The target is a eukaryotic ribonuclease H, or possibly one domain of it, an enzyme that cleaves the RNA strand of RNA–DNA hybrids. Its site combines a polar, charged patch with a hydrophobic one, where aromatic residues lie beside a loop. The binder is an 84-residue helical minibinder.

Target sequence: MAPKKSAHIYTDGACSNNGRGEGARAGIGVYWPGNSRNNISEPLSDGRQTNQRAEIIAASEGIKQARSQGYEQVTVYTDSQYVKNAAESWIPNWERSGWSKPVVNRDEFMDLRDSMEGIQVRFEKVPSADNEADPLAKEGARK

Starting binder: NEEERELRNRIRNLQEDIALLQEQMRAVRRAMANGPDRSEEELRALRQMLADAQPELEFFQNDLAEVQRELAENRARERARRQQ

Here is the predicted structure of the unmutated complex.
Amino acid sequence: MAPKKSAHIYTDGACSNNGRGEGARAGIGVYWPGNSRNNISEPLSDGRQTNQRAEIIAASEGIKQARSQGYEQVTVYTDSQYVKNAAESWIPNWERSGWSKPVVNRDEFMDLRDSMEGIQVRFEKVPSADNEADPLAKEGARK
Amino acid sequence: NEEERELRNRIRNLQEDIALLQEQMRAVRRAMANGPDRSEEELRALRQMLADAQPELEFFQNDLAEVQRELAENRARERARRQQ
């Protein structure tokens, strides 16, 4: 049996405020070690501009990218305990109950759940200082 | 100071998420209190909705406390640096 095609990616969300009364600006980053052409650096174009929301979107976009390129497995390195807890524990429970309960960022978590169908996903927590996607997320927030 | 701005922004985002979630949970509690025809089965379902929302709320509250500690530590380092 051939080895499964596997990816390792970093994902991060960022949110900043320039201190002049302008609204918060969030962005996402996806970093592909050894394949920078796949990197993502984009603003959140609509919706609430929070770092929590950006973290979810960054993870889902990276997973969708891996799926679209035929990867069978992806490891997502994140500094977001929020995303890791949700993906590993909360989403399965919310799914069994039909997503009818109070959930902040409900639509984003539903998209994350959908992104994981058809690909094996593992989340690994890394310190923020080690998250290679951080510069991409911050740059994305400025676009 | 860029670090301070980032920490303050994270605090604001967490406070917004907490407020949003607490408002949704409050609506569930009001439904439990104001339903004269509610069966025991309905009350059990509403209690389960609150229980299912609790882990996200606790995460936000714990994360807020942690970020607030980080901000206090950052400010303490800045005060010490100015006194040097």

At the outset, binder helix 1 runs from target K138 and S16, past R48, T50 and N51, to the loop bearing P102 and V104. Helix 2 meets the same loop and target Y82 and W90. All structures and outcomes here are computed, not measured in an assay. Each mutation is made in the incumbent, the best binder so far, and judged against it.

## Mutant 1: D52E

D52E lengthens an acidic side chain on helix 2 that rests against target K101. Upon this mutation, the complex is predicted to form about as readily. E52 keeps the contact and adds a hydrogen bond to target S97, which may be worth little where water competes for both partners. The incumbent keeps D52.

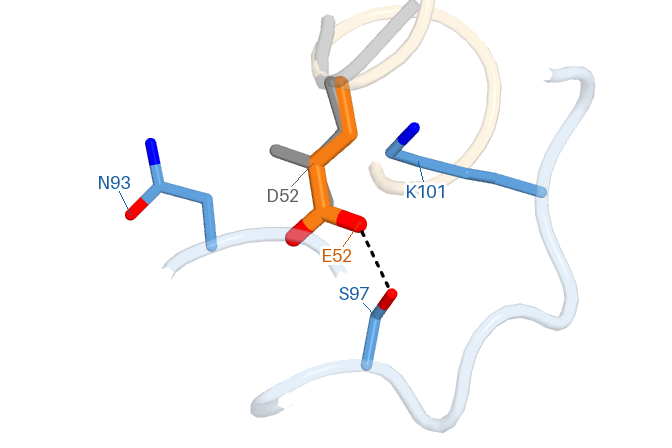
Binder D52E with target N93, S97 and K101, showing the old side chain in gray, the new one in orange and target residues in blue. In every panel, a dashed line is a polar contact in that particular model; the description keeps to bonds found in a majority of the models.

## Mutant 2: F59V

F59V puts a small branched side chain in place of a helix 2 ring lying against target Q81, Y82 and W90. The mutant shows a loss in predicted affinity. V59 still meets both aromatic residues but not Q81, and probably covers this surface less fully. Elsewhere, binder N13 gains a backbone hydrogen bond to target Q52, and binder M25 leaves target P102. F59 stays.

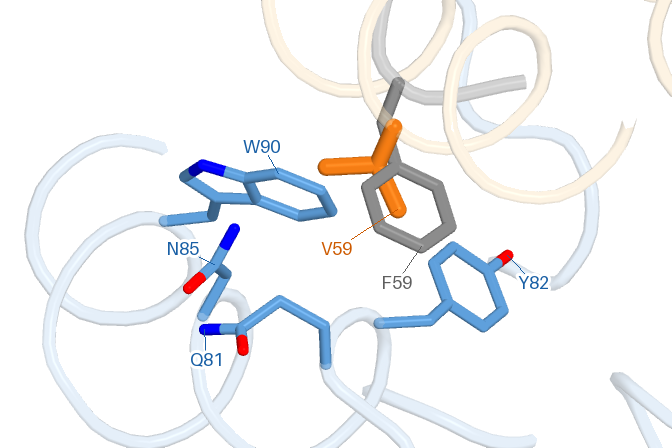
Binder F59V beside target Q81, Y82, N85 and W90.

## Mutant 3: E56Q

E56Q turns a helix 2 carboxylate into an amide. E56 sits among target Y82, W90 and V104, hydrogen bonding to Y82 and the V104 backbone. Relative to the incumbent, the mutation is predicted to favor complex formation. Q56 keeps these bonds and trades packing against Y82 for packing against target W94. A neutral amide is probably cheaper to bury here, and it can donate hydrogen bonds as well as accept them. E56Q is carried forward.

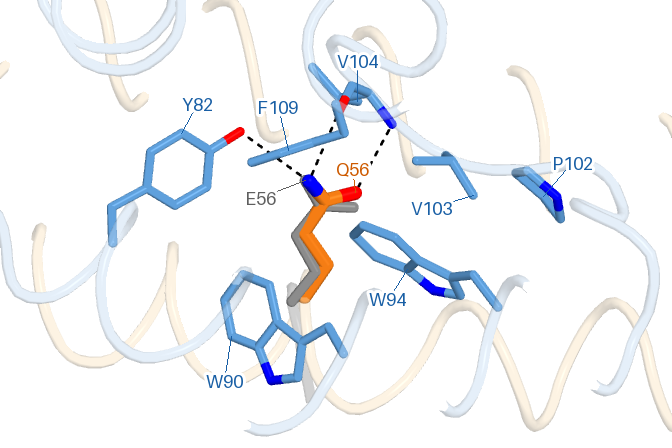
Binder E56Q among target Y82, W90, W94, V104 and their neighbors.

## Mutant 4: D52K

D52K reverses a charge on helix 2. In the new incumbent, D52 hydrogen bonds to target S97 and, through its backbone, to target W94. Predicted affinity is far lower. K52 only grazes these residues, and binder Q56 loses W94, although binder M49 picks up target S100. A positive charge may be unwelcome so near target K101. The mutation is dropped.

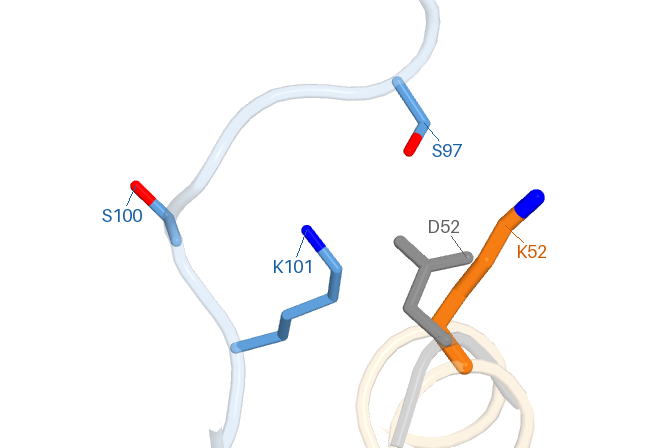
Binder D52K with target S97, S100 and K101.

## Mutant 5: P55Y

P55Y places a large aromatic residue on helix 2, where proline leans on target W90. It leaves the binder's modelled hold on the target far looser. The mutant cannot be placed reliably, so its contacts are unknown. Tyrosine may simply not fit where the compact proline does. P55 is retained.

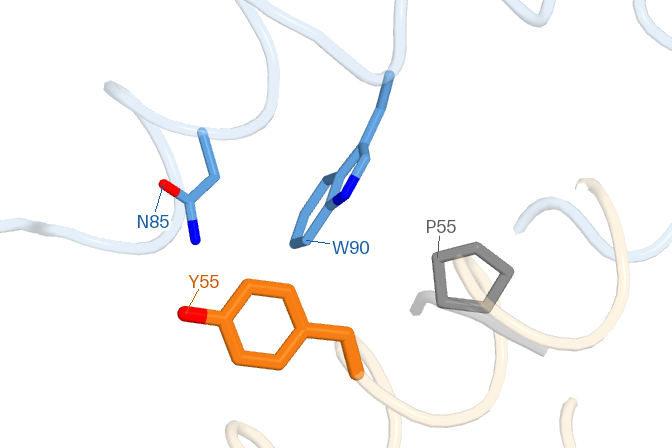
Binder P55Y near target N85 and W90.

## Mutant 6: N13D

N13D adds a negative charge to a helix 1 residue that contacts target T50 and hydrogen bonds to target N51. With this change, the complex is expected to form less readily. D13 keeps those interactions and adds a bond to the N51 backbone, so the contacts do not explain the loss. The cost of stripping water from a carboxylate is one possibility. N13 stays.

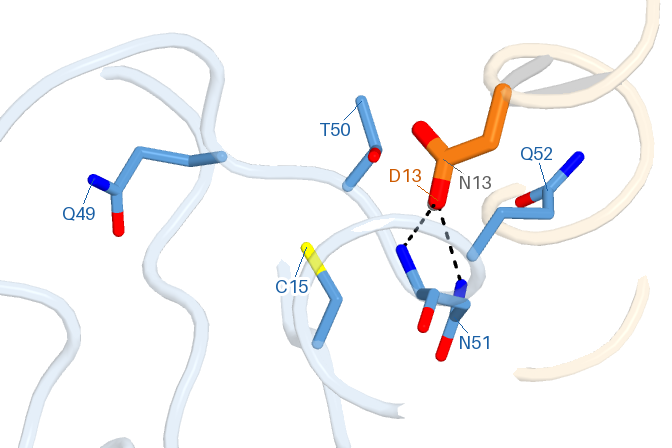
Binder N13D with target C15, Q49, T50, N51 and Q52.

## Mutant 7: R12F

R12F replaces a helix 1 arginine that has no lasting contact with the target. The computed result is a loss in affinity. F12 finds no stable partner either, leaving the contacts silent on the cause, though an exposed hydrophobic ring or the altered charge might contribute. The incumbent stands.

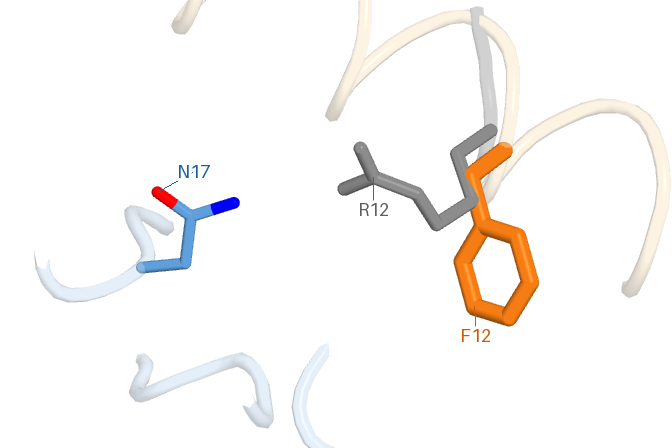
Binder R12F with target N17.

## Mutant 8: N13Y

N13Y substitutes a bulky ring for the small amide that touches target T50 and bonds to target N51. Compared with the incumbent, it is predicted to strongly disfavor complex formation. Y13 lies against target T50, N51 and Q52 without the hydrogen bond. Binder D63 gains a bond to Q52, but binder E6 and L20 lose target K138 and R48, respectively, suggesting that the ring shifts helix 1. The mutation is discarded.

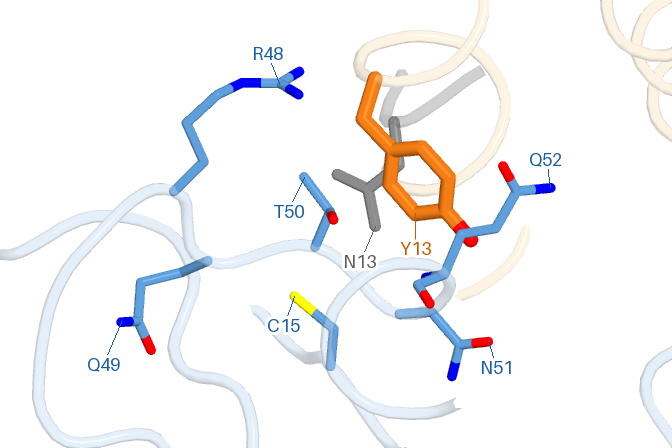
Binder N13Y with target C15 and the stretch from R48 to Q52.

## Mutant 9: N9S

N9S shortens a helix 1 residue that only brushes target C15, S16 and N17. Predicted affinity is similar to the incumbent's. S9 remains in marginal contact with C15 and S16, so the asparagine probably has little to lose. The incumbent keeps N9.

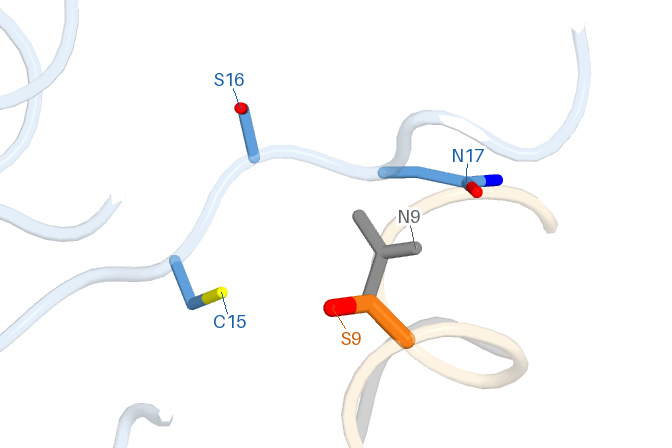
Binder N9S beside target C15, S16 and N17.

## Mutant 10: E6W

E6W replaces a glutamate, early in helix 1, that forms a salt bridge with target K138. The binder's predicted hold remains about as it was. W6 spreads over target A14, C15, S16 and K138, while binder E2 gains a salt bridge to target R142. These gains plausibly offset the lost ion pair. E6 is retained.

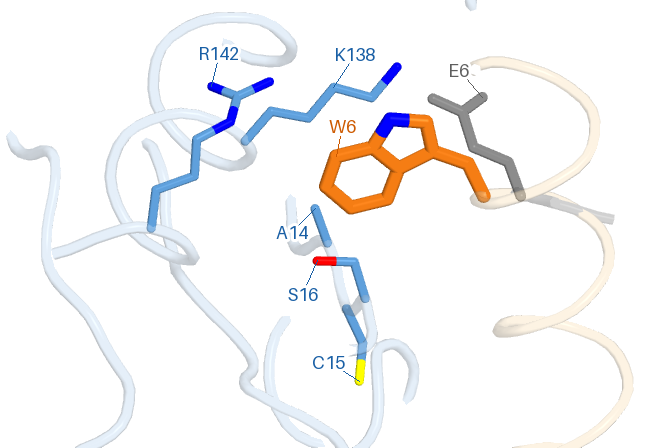
Binder E6W with target A14, C15, S16, K138 and R142.

## Mutant 11: N9Q

N9Q adds a methylene to the amide that skims target C15, S16 and N17. Upon this mutation, the complex is predicted to form more readily. Q9 settles against target C15 and A24 and hydrogen bonds to N17. The extra length seems to close a gap that neither asparagine nor serine spans. N9Q joins E56Q in the incumbent.

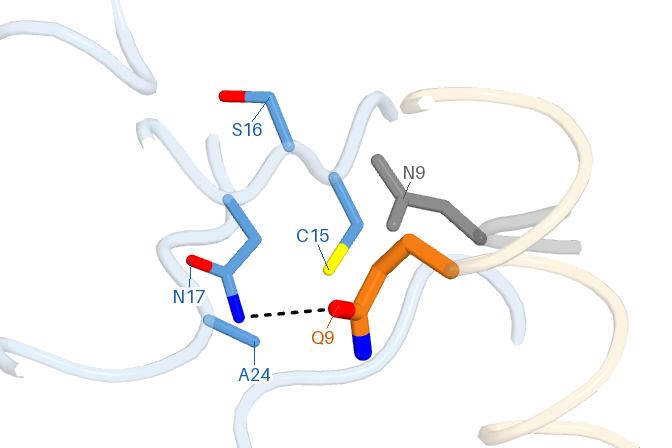
Binder N9Q with target C15, S16, N17 and A24.

## Mutant 12: D52F

D52F puts an aromatic ring in place of the helix 2 aspartate, which now makes only glancing contact with target W94 and S97. The mutant shows essentially no change in computed affinity. F52 rests on target N93 and S97. Together with D52E and D52K, this suggests that the position tolerates bulk and needs no acid, but is ill suited to a positive charge. D52 stays.

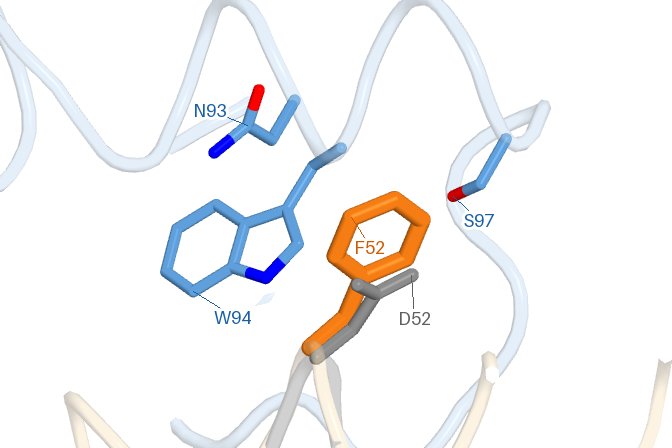
Binder D52F beside target N93, W94 and S97.

## Mutant 13: Q24Y

Q24Y alters a helix 1 residue that lies along target K101 and P102 and hydrogen bonds to the target V103 backbone. Relative to the incumbent, it is predicted to disfavor complex formation. Y24 keeps only P102, which binder M25 and V28 no longer touch. The ring apparently cannot reproduce the amide's bond and may hold the helix away from the loop. Q24 is kept.

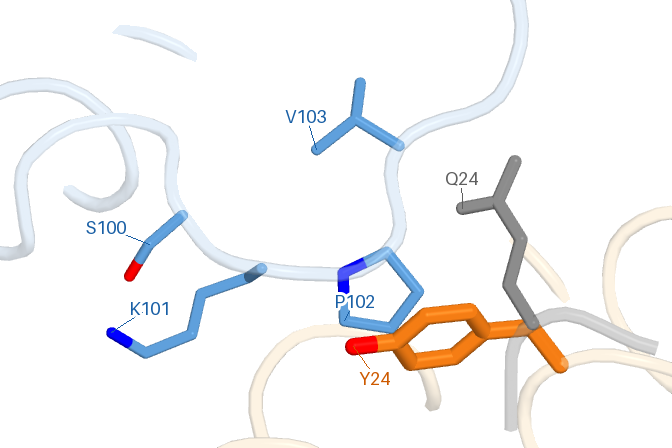
Binder Q24Y with target S100, K101, P102 and V103.

## Mutant 14: D17E

D17E extends a helix 1 acid that forms a salt bridge with target R48, hydrogen bonds to target Q52 and touches target V104. Modelled affinity is about the same. E17 preserves the salt bridge, rests against Q52 and bonds to target N105 instead. Binder Q9 loses target A24, and binder N13 loses its backbone bond to Q52. The conserved charge pair probably matters more than these details. The incumbent is unchanged.

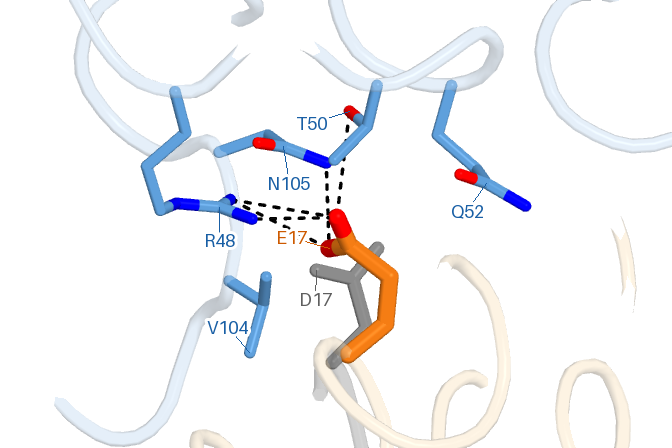
Binder D17E among target R48, T50, Q52, V104 and N105.

## Mutant 15: M49F

M49F exchanges a flexible helix 2 side chain, in contact with target P102, for a rigid ring. It leaves the predicted hold on the target much looser. F49 still meets P102, and binder D52 gains target W94, but binder L21 and M25 lose P102 and binder Q24 loses its bond to target V103. The ring likely crowds the loop away from helix 1. M49 remains.

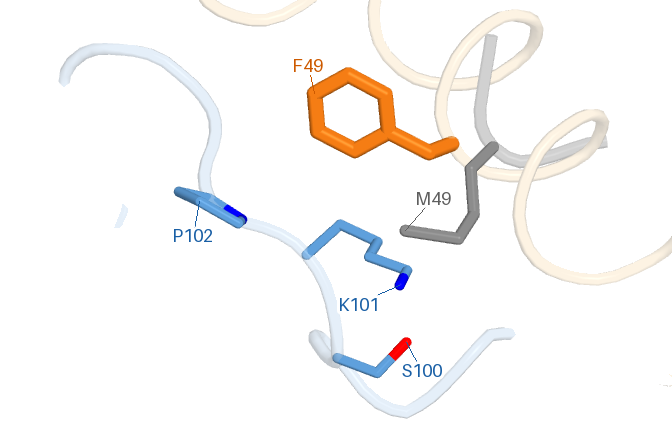
Binder M49F with target S100, K101 and P102.

## Mutant 16: N13Y

N13Y recurs, now in a binder carrying Q9. Here N13 touches target T50 and hydrogen bonds to target N51 and, through its backbone, target Q52. The complex is predicted to form far less readily. Y13 retains only T50, and binder D17 loses its bond to Q52. In both backgrounds, tyrosine seems too large for this polar network. The incumbent keeps N13.

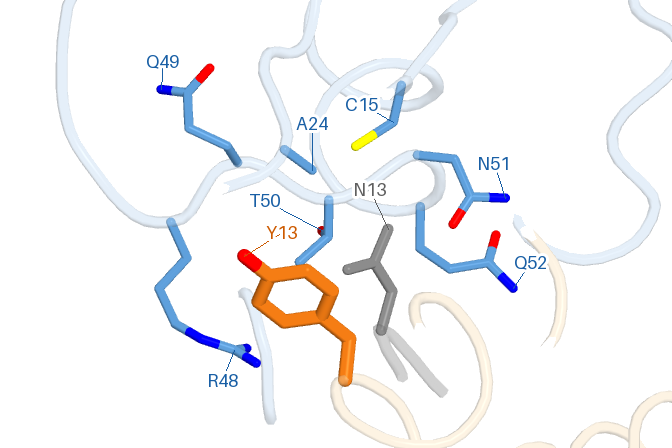
Binder N13Y with target C15, A24 and R48 through Q52.

## Mutant 17: D17W

D17W installs an indole in place of the acid that pairs with target R48 and also meets target Q52 and V104. The mutant shows a large loss in predicted affinity. No dependable arrangement of the complex emerges, so new contacts cannot be assigned. Since glutamate is tolerated, the likely cause is lost charge, added bulk or both. D17 stays.

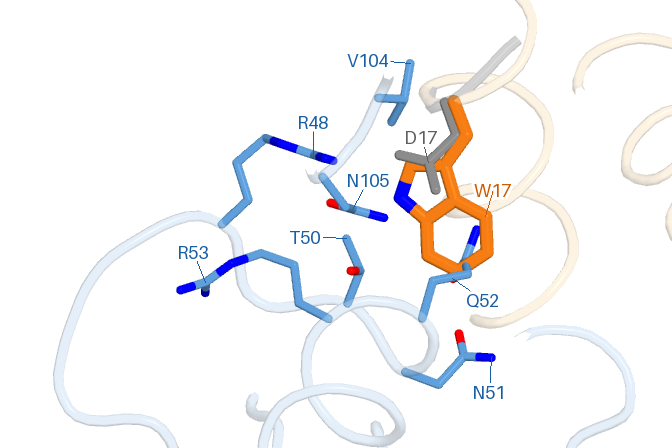
Binder D17W, overlaid on the incumbent's pose, with target R48, Q52, V104, N105 and nearby residues.

## The final design

The best design is N9Q/E56Q, which is predicted to bind far better than the starting binder.

Final sequence: NEEERELRQRIRNLQEDIALLQEQMRAVRRAMANGPDRSEEELRALRQMLADAQPQLEFFQNDLAEVQRELAENRARERARRQQ

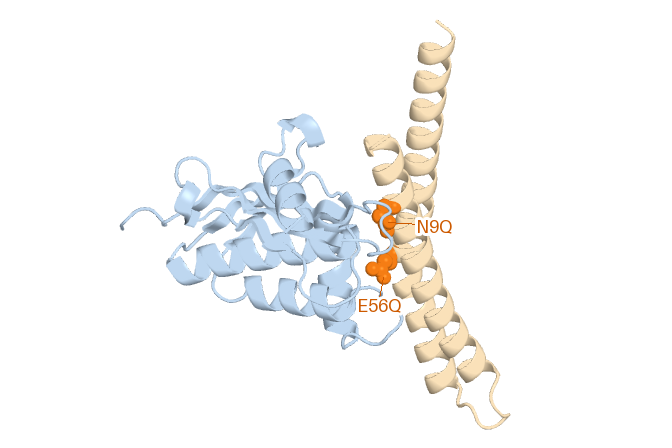
The final complex, with the target in pale blue, the binder in pale orange and the N9Q/E56Q side chains as orange spheres.

At the target's polar patch, the predictions favor helix 1 side chains matched in length and charge. These are a glutamine at binder position 9 to reach target N17, a small neutral amide at 13 for target N51, and an acid of either length at 17 for target R48.

At the hydrophobic patch, they favor a neutral glutamine at binder position 56, bonded to target Y82 and the V104 backbone, flanked by a compact proline at 55 and an aromatic ring at 59. The target loop appears best held by a glutamine at binder position 24, bonded to the V103 backbone, and a flexible methionine at 49, which joins binder L21, M25 and V28 around target P102.

Binder positions 6 and 52 are more permissive, although extra contacts there bring no predicted gain. The predictions argue against aromatic replacements at binder positions 12, 13, 17, 24, 49 and 55, an acid at 13 or 56, lysine at 52, and trimming 59 to valine.